Student: The target is uroporphyrin-III C-methyltransferase: MTVRCVKVHDLLHGDAGAGGASVLVDRLWPRGVKKEDLPHDEWLKDVAPSPELRTWFDHDAEKFGEFAKRYRQELDEGNDDVEKLERLAENGDVTLLYAAKDREINHAVVLADWLEKK

The starting design is a 94-residue minibinder: DAYLDSLPPQEREVVKLDRVEGDLVVGYLENYVAGIADIKAKYARKAREGKLSGAELARRFRRDMRNAERDHREEIADIYELYAELRAKIAAQQ

Modelled complex:
């Protein structure tokens, strides 16, 4: 299986494509994106970092190392959405869709790495 | 922020949540307003093109407006539900 991270705006502008199962992994629908404009196979809200962790992180680059550690712990605990995402990755390629501005410092990168090391 | 520093830790946490929730709601509202303006501009252009009947223009306009309003309502409800859960978790810790 191959897991890719694609920023939603890059997909919408034709700068990137989605392969395999496309999964939105944000807790909230991407701001400013019409539902009809974002093709996706699943929206798995509960794979996103907990609201407490997300609020603490607040996109602070200095906190990213600790954020990634805590987020992996949340993923290890699991939930129904995490199990569903794992099944999708077992059955083929997965594209993780995310809205965060920074393409390197975000939860999708951590999630992709976590999935590939399972 | 002197006000936040003056509060007990649990009250400080709640005020921080309230501020973040408010900022999110404003951001989604601003995008909704912009989306409504885009729908209006879209159908003004289609009317000038003259390729659709007035009845069909009205039908599509109403559909697009209804979808935008529903999506906005759902997005706002999701924010409120999320932050209500967070506040409930803080309260349960006491």
């Amino acid at each position: 299986m191959t897991v890719r991270c694609v920023k939603v705006h890059d997909l919408l502008h034709g700068d990137a494509g989605a392969g395999g199962a496309s999964v939105l992994v944000d807790r909230l629908w991407p701001r400013g994106v019409k539902k009809e404009d974002l093709p996706h196979d699943e929206w798995l809200k509960d794979v996103a970092p907990s609201p407490e962790l997300r609020t603490w992180f607040d996109h602070d680059a200095e906190k990213f190392g600790e954020f990634a550690k805590r987020y992996r712990q949340e993923l290890d605990e699991g939930n129904d959405d995490v199990e569903k995402l794992e099944r999708l990755a077992e059955n083929g390629d997965v594209t993780l869709l995310y809205a965060a501005k920074d393409r390197e410092i975000n939860h999708a990168v951590v999630l992709a790495d976590w999935l590939e090391k399972k | 922020d002197a006000y936040l520093d003056s509060l007990p830790p649990q009250e400080r946490e709640v005020v921080k949540l309230d501020r973040v929730e408010g900022d999110l709601v404003v951001g989604y509202l601003e995008n909704y307003v912009a989306g409504i303006a885009d729908i209006k501009a879209k159908y003004a252009r289609k009317a000038r093109e003259g390729k659709l009947s007035g009845a069909e223009l009205a039908r599509r306009f109403r559909r697009d407006m209804r979808n935008a309003e529903r999506d906005h309502r759902e997005e706002i409800a999701d924010i409120y539900e999320l932050y209500a859960e967070l506040r409930a978790k803080i309260a349960a810790q006491q």

Where do they meet?

Tutor: On the binder's second helix, Tyr28 and Asn31 lie against a target loop carrying Trp29, Arg31 and Gly32. On its third, Ile79, Leu82 and Leu86 cover a patch around target Leu28 and Pro51, while Glu74, Asp78 and Lys89 form salt bridges to target Lys35, Lys45 and Glu52, respectively. Structures and binding changes alike are computed rather than measured, reflecting a model's assessment of each interface.

Student: Is Gly27→Tyr in the binder an improvement on the start?

Tutor: No, a predicted step backward. Glycine only grazes target Arg31, and with tyrosine the binder cannot be placed reliably. A large ring may crowd the loop.

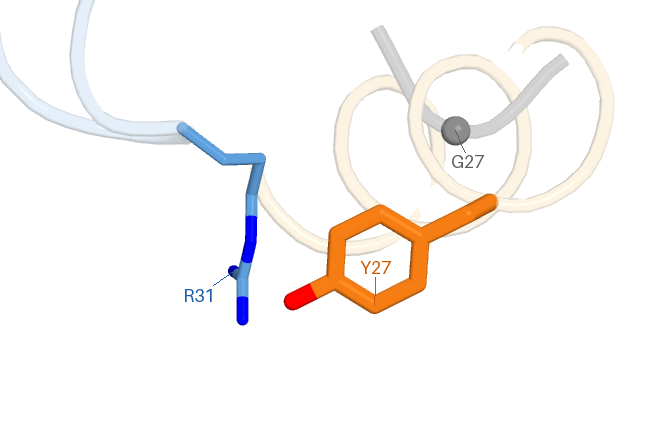
Gly27→Tyr beside target Arg31, with the old residue gray, the new one orange and the target blue. The close-ups each come from a single predicted structure, whose polar contacts are dashed; the text goes by what most predictions agree on, which may be fewer bonds.

Student: Is Ala55→Glu worth making?

Tutor: Not for binding; no change is expected. Neither residue keeps contact with the target from this third-helix position. Binder Lys89 gains packing against target Glu52, but the start remains the running best.

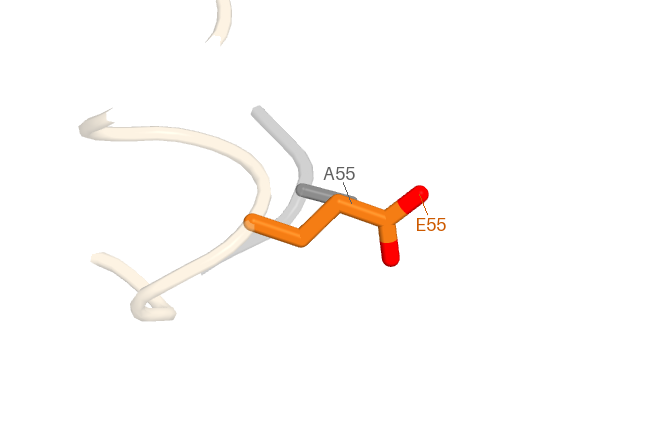
Ala55→Glu, with no target residue near enough to draw.

Student: Should Leu82→Ser be considered a downgrade?

Tutor: Yes, a predicted downgrade. Leucine rests against target Arg27 and Pro51, whereas serine leaves the docking uncertain. A polar hydroxyl may suit that patch poorly.

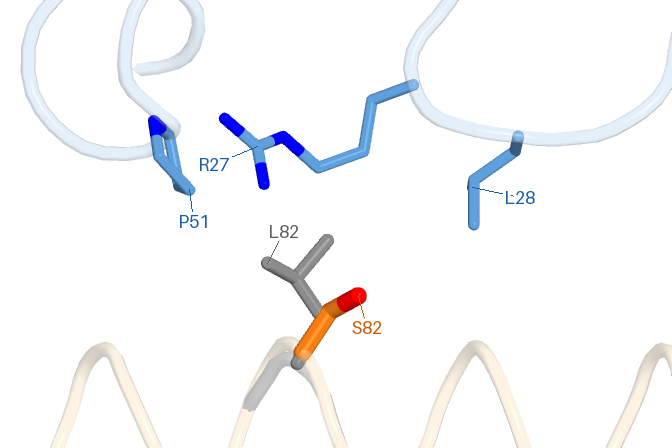
Leu82→Ser, overlaid on the earlier pose, with target Arg27, Leu28 and Pro51.

Student: Does Asp71→Glu improve on the running best?

Tutor: No, predicted binding weakens. This third-helix aspartate just brushes target Lys35, and glutamate yields no dependable arrangement. The charge is unchanged, so the extra length may be responsible.

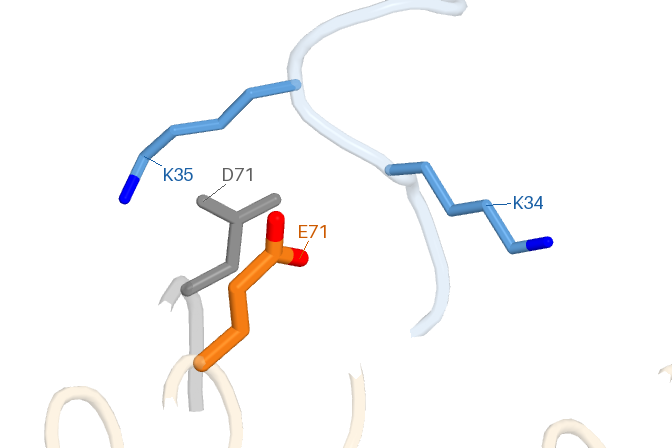
Asp71→Glu near target Lys34 and Lys35.

Student: What about Asn31→Ala? Worth it?

Tutor: Probably, yes. A large gain is predicted, making this the running best. Asparagine touches target Arg31 and Gly32; alanine keeps only Arg31. Being small and helix-friendly, it may let the helix sit more comfortably against the loop.

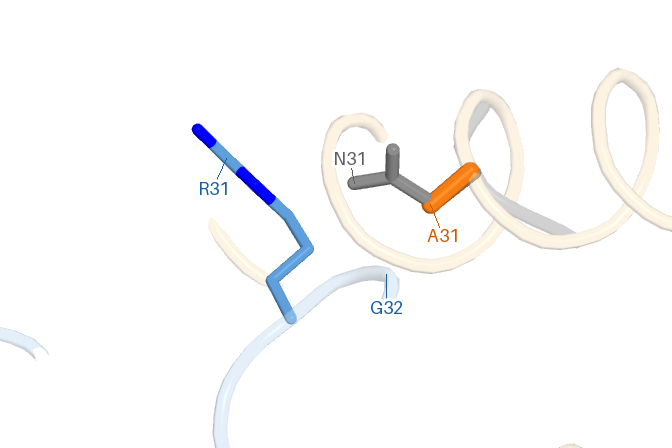
Asn31→Ala beside target Arg31 and Gly32.

Student: With Ala31 carried forward, is Tyr28→Asp a downgrade?

Tutor: Yes, a large one in the predictions. Tyrosine hydrogen-bonds to the backbone of target Trp29 and leans on Arg31. Aspartate gives no trustworthy placement, probably lacking the reach and surface for those jobs.

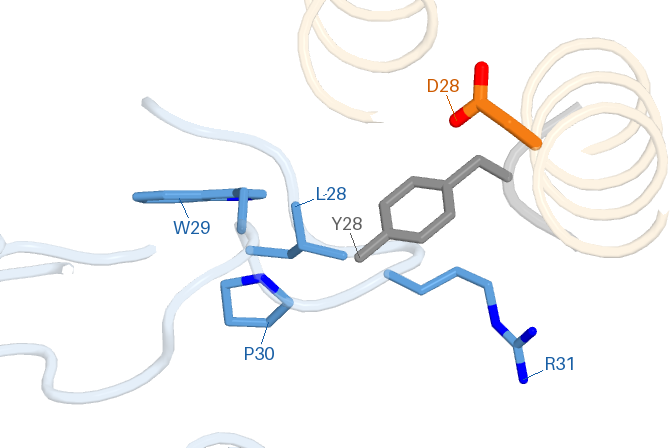
Tyr28→Asp, overlaid on the earlier pose, with target Leu28, Trp29, Pro30 and Arg31.

Student: Is Asp71→Ala an improvement?

Tutor: No, a long step backward is predicted. In the running best, Asp71 lies against target Lys35 and hydrogen-bonds to its backbone. Alanine's methyl group cannot make that bond and finds no lasting contact.

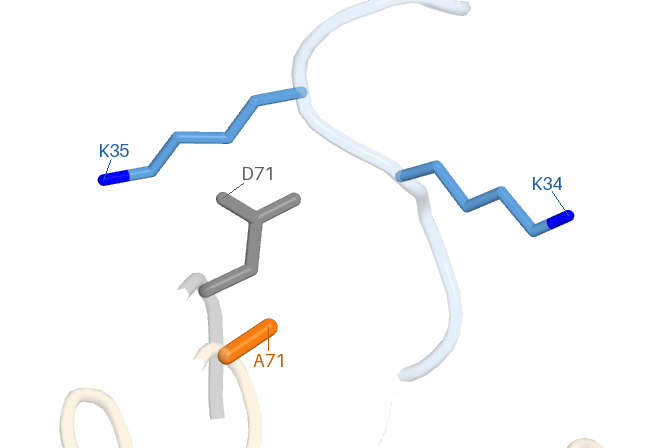
Asp71→Ala near target Lys34 and Lys35.

Student: Would Gly27→Lys be worthwhile?

Tutor: Probably not; binding is predicted to fall. Lysine packs against target Arg31, which glycine hardly reaches, and binder Leu82 gains contact with target Leu28. Bulk or positive charge beside the arginine may outweigh those additions.

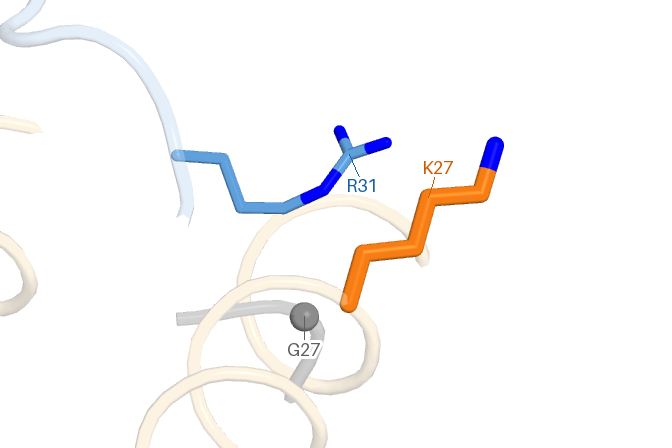
Gly27→Lys beside target Arg31.

Student: Does Gly27→Arg count as a downgrade?

Tutor: Yes, a computed downgrade. Arginine also adds packing against target Arg31, but brings like charges together. Since neutral tyrosine loses too, size probably matters alongside repulsion.

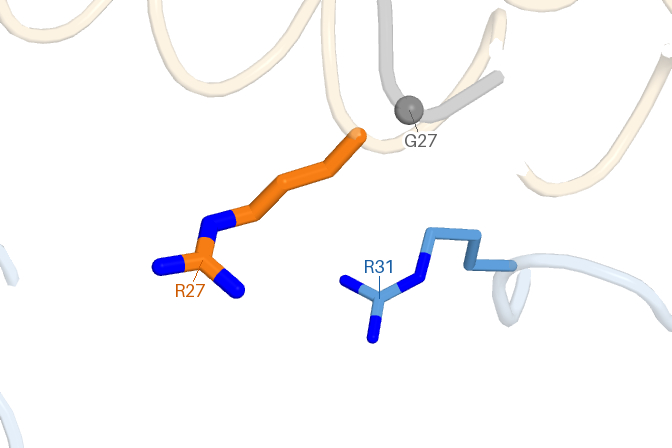
Gly27→Arg beside target Arg31.

Student: Would Tyr28→Glu improve things?

Tutor: No, predicted binding drops sharply. Tyrosine's contacts with target Trp29 and Arg31 give way to an uncertain docking. Apparently neither acid can replace the ring and hydroxyl, even near a positive residue.

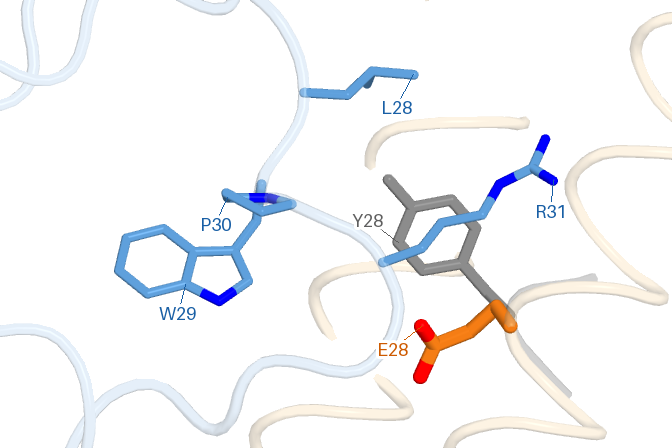
Tyr28→Glu with target Leu28, Trp29, Pro30 and Arg31.

Student: Is Leu17→Ala worth a try?

Tutor: Probably, yes. A gain is predicted, and this becomes the running best. Neither residue holds a target contact from this second-helix position, but binder Leu82 gains packing against target Leu28, and Leu86 against target Glu52. The effect looks indirect, perhaps a shift in how the helices settle.

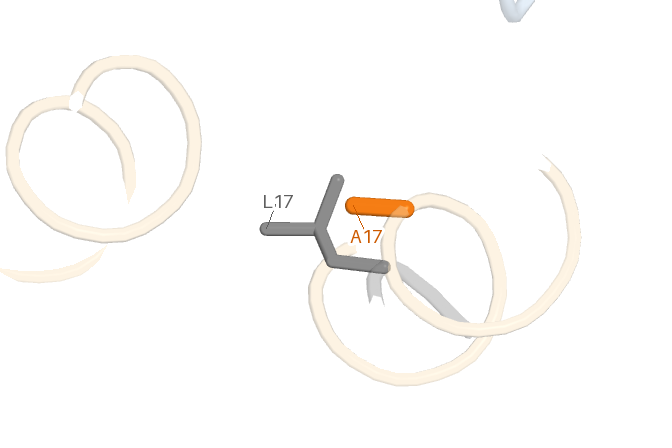
Leu17→Ala, with no target residue near enough to draw.

Student: With Ala17 and Ala31 in place, is Leu82→Tyr a downgrade?

Tutor: Yes, a severe one is predicted. Leucine touches target Arg27, Leu28 and Pro51. Tyrosine keeps Arg27 and Pro51 but loses Leu28, as does binder Leu24. The bulky ring may wedge the surfaces apart.

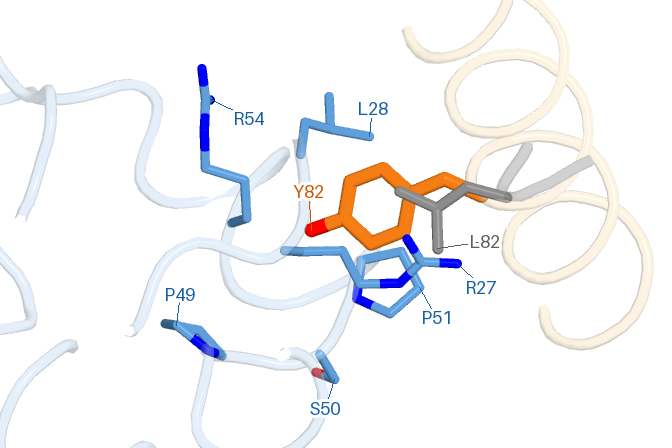
Leu82→Tyr among target residues including Arg27, Leu28, Pro51 and Arg54.

Student: Is Ile79→Lys an advance on the running best?

Tutor: No, a major predicted setback. Isoleucine sits against target Leu28, while lysine leaves the binder without a reliable position. Putting a charge into that hydrophobic contact is probably costly.

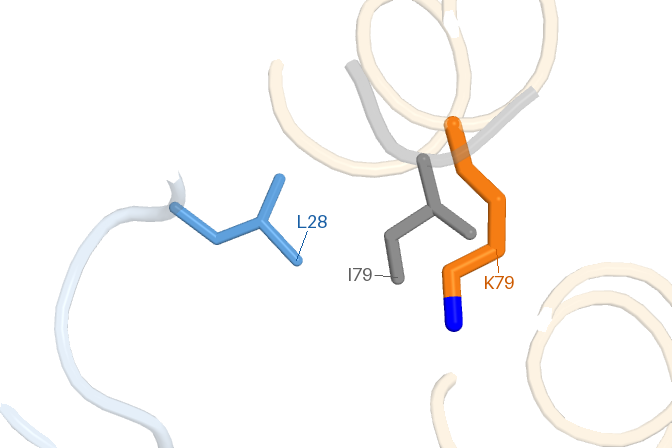
Ile79→Lys, overlaid on the earlier pose, with target Leu28.

Student: Would Leu82→Ala pay off?

Tutor: Not for binding; about the same is expected, so leucine stays. Alanine loses target Leu28 and only skims Arg27 and Pro51. However, binder Glu85 gains a salt bridge to target Arg27, which may compensate.

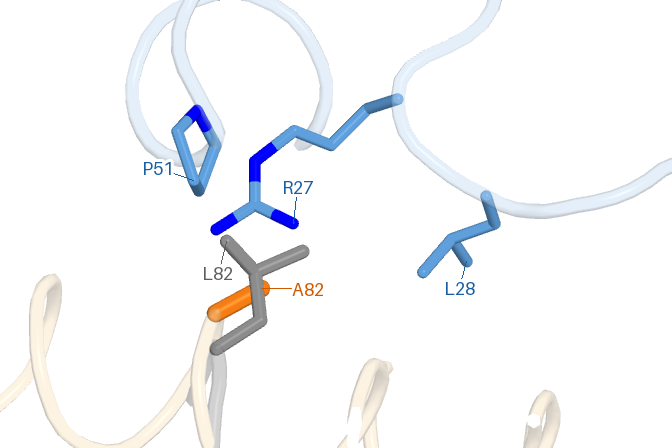
Leu82→Ala with target Arg27, Leu28 and Pro51.

Student: Should I regard Leu82→Met as a downgrade?

Tutor: No, essentially a lateral move in predicted binding. Methionine, also nonpolar and similar in size, preserves the contacts with target Arg27, Leu28 and Pro51. The running best keeps leucine.

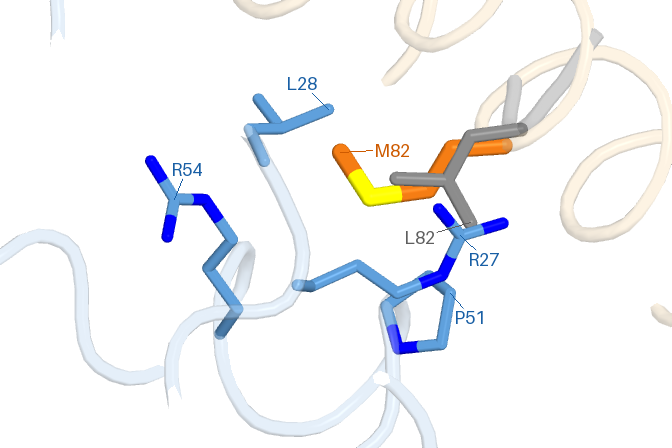
Leu82→Met with target Arg27, Leu28, Pro51 and Arg54.

Student: Does Tyr28→Phe bring an improvement?

Tutor: No, a predicted step backward. The ring still meets target Arg31, but the hydrogen bond to Trp29's backbone disappears. This substitution removes only the hydroxyl, suggesting that the bond itself contributes.

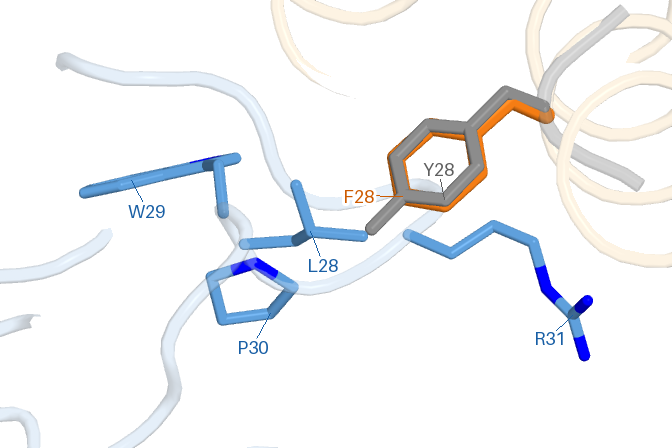
Tyr28→Phe with target Leu28, Trp29, Pro30 and Arg31.

Student: Is Glu75→Asn worth making?

Tutor: Probably, yes. Stronger binding is predicted, so it joins the running best. This third-helix position trades packing against target Trp29 for a hydrogen bond to Lys35. Binder Asp71 also regains its bond to the Lys35 backbone and sheds a close like-charge approach to target Glu36. Any of these changes could help.

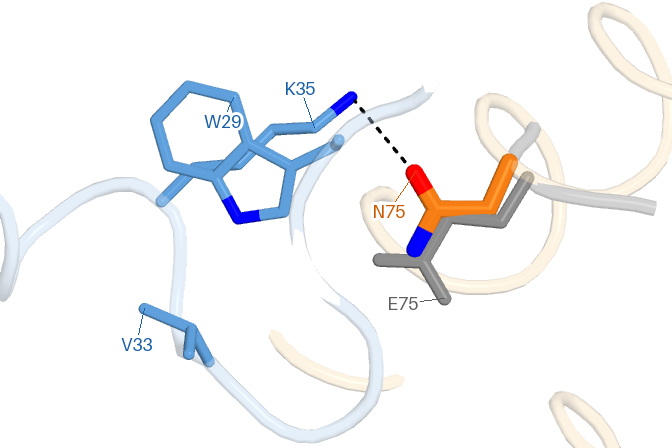
Glu75→Asn with target Trp29, Val33 and Lys35.

Student: Is Glu74→Asp a downgrade from that design?

Tutor: No, the prediction is roughly level, and glutamate stays. The shorter aspartate loses the salt bridge and scarcely reaches target Lys35, so that bridge seems to add little here.

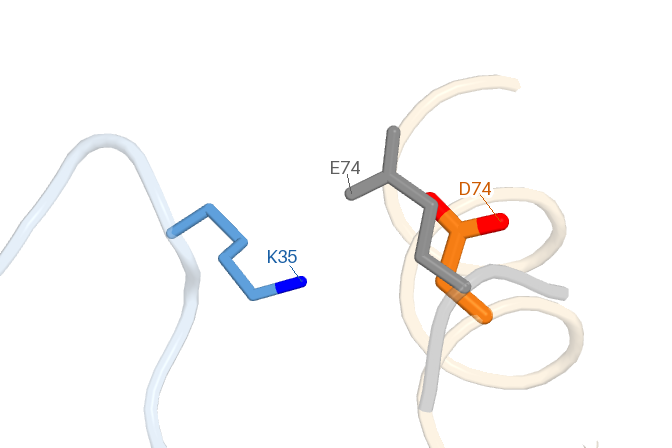
Glu74→Asp beside target Lys35.

Student: Which design is best overall?

Tutor: The one combining Leu17→Ala, Asn31→Ala and Glu75→Asn. Its interface is modelled with confidence, and it is predicted to bind far better than the start.

Its sequence is: DAYLDSLPPQEREVVKADRVEGDLVVGYLEAYVAGIADIKAKYARKAREGKLSGAELARRFRRDMRNAERDHRENIADIYELYAELRAKIAAQQ

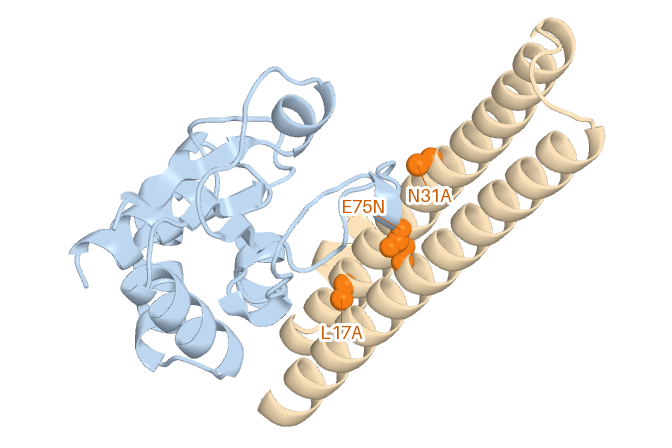
The final complex, with the target pale blue, the binder pale orange, and binder Ala17, Ala31 and Asn75 as orange spheres.

Student: What does this target want from a binder?

Tutor: Against the target's Trp29 and Arg31, the predictions favor tyrosine at binder position 28, supplying both ring and hydroxyl, with small neighbors at 27 and 31. Around target Lys35, they favor short hydrogen-bonding side chains, Asp71 and Asn75, while either acid serves at 74. Away from the interface, alanine is preferred to leucine at 17.

For the patch around target Leu28 and Pro51, they favor hydrophobic Ile79 and a small or medium nonpolar residue at 82, where leucine, methionine and alanine fare alike. Binder Leu24 and Leu86 add packing, and Asp78 and Lys89 add salt bridges, though no substitution tests them.

The predictions argue against bulky or positive residues at 27, acids at 28, lengthening or removing the acid at 71, lysine at 79, and serine or tyrosine at 82.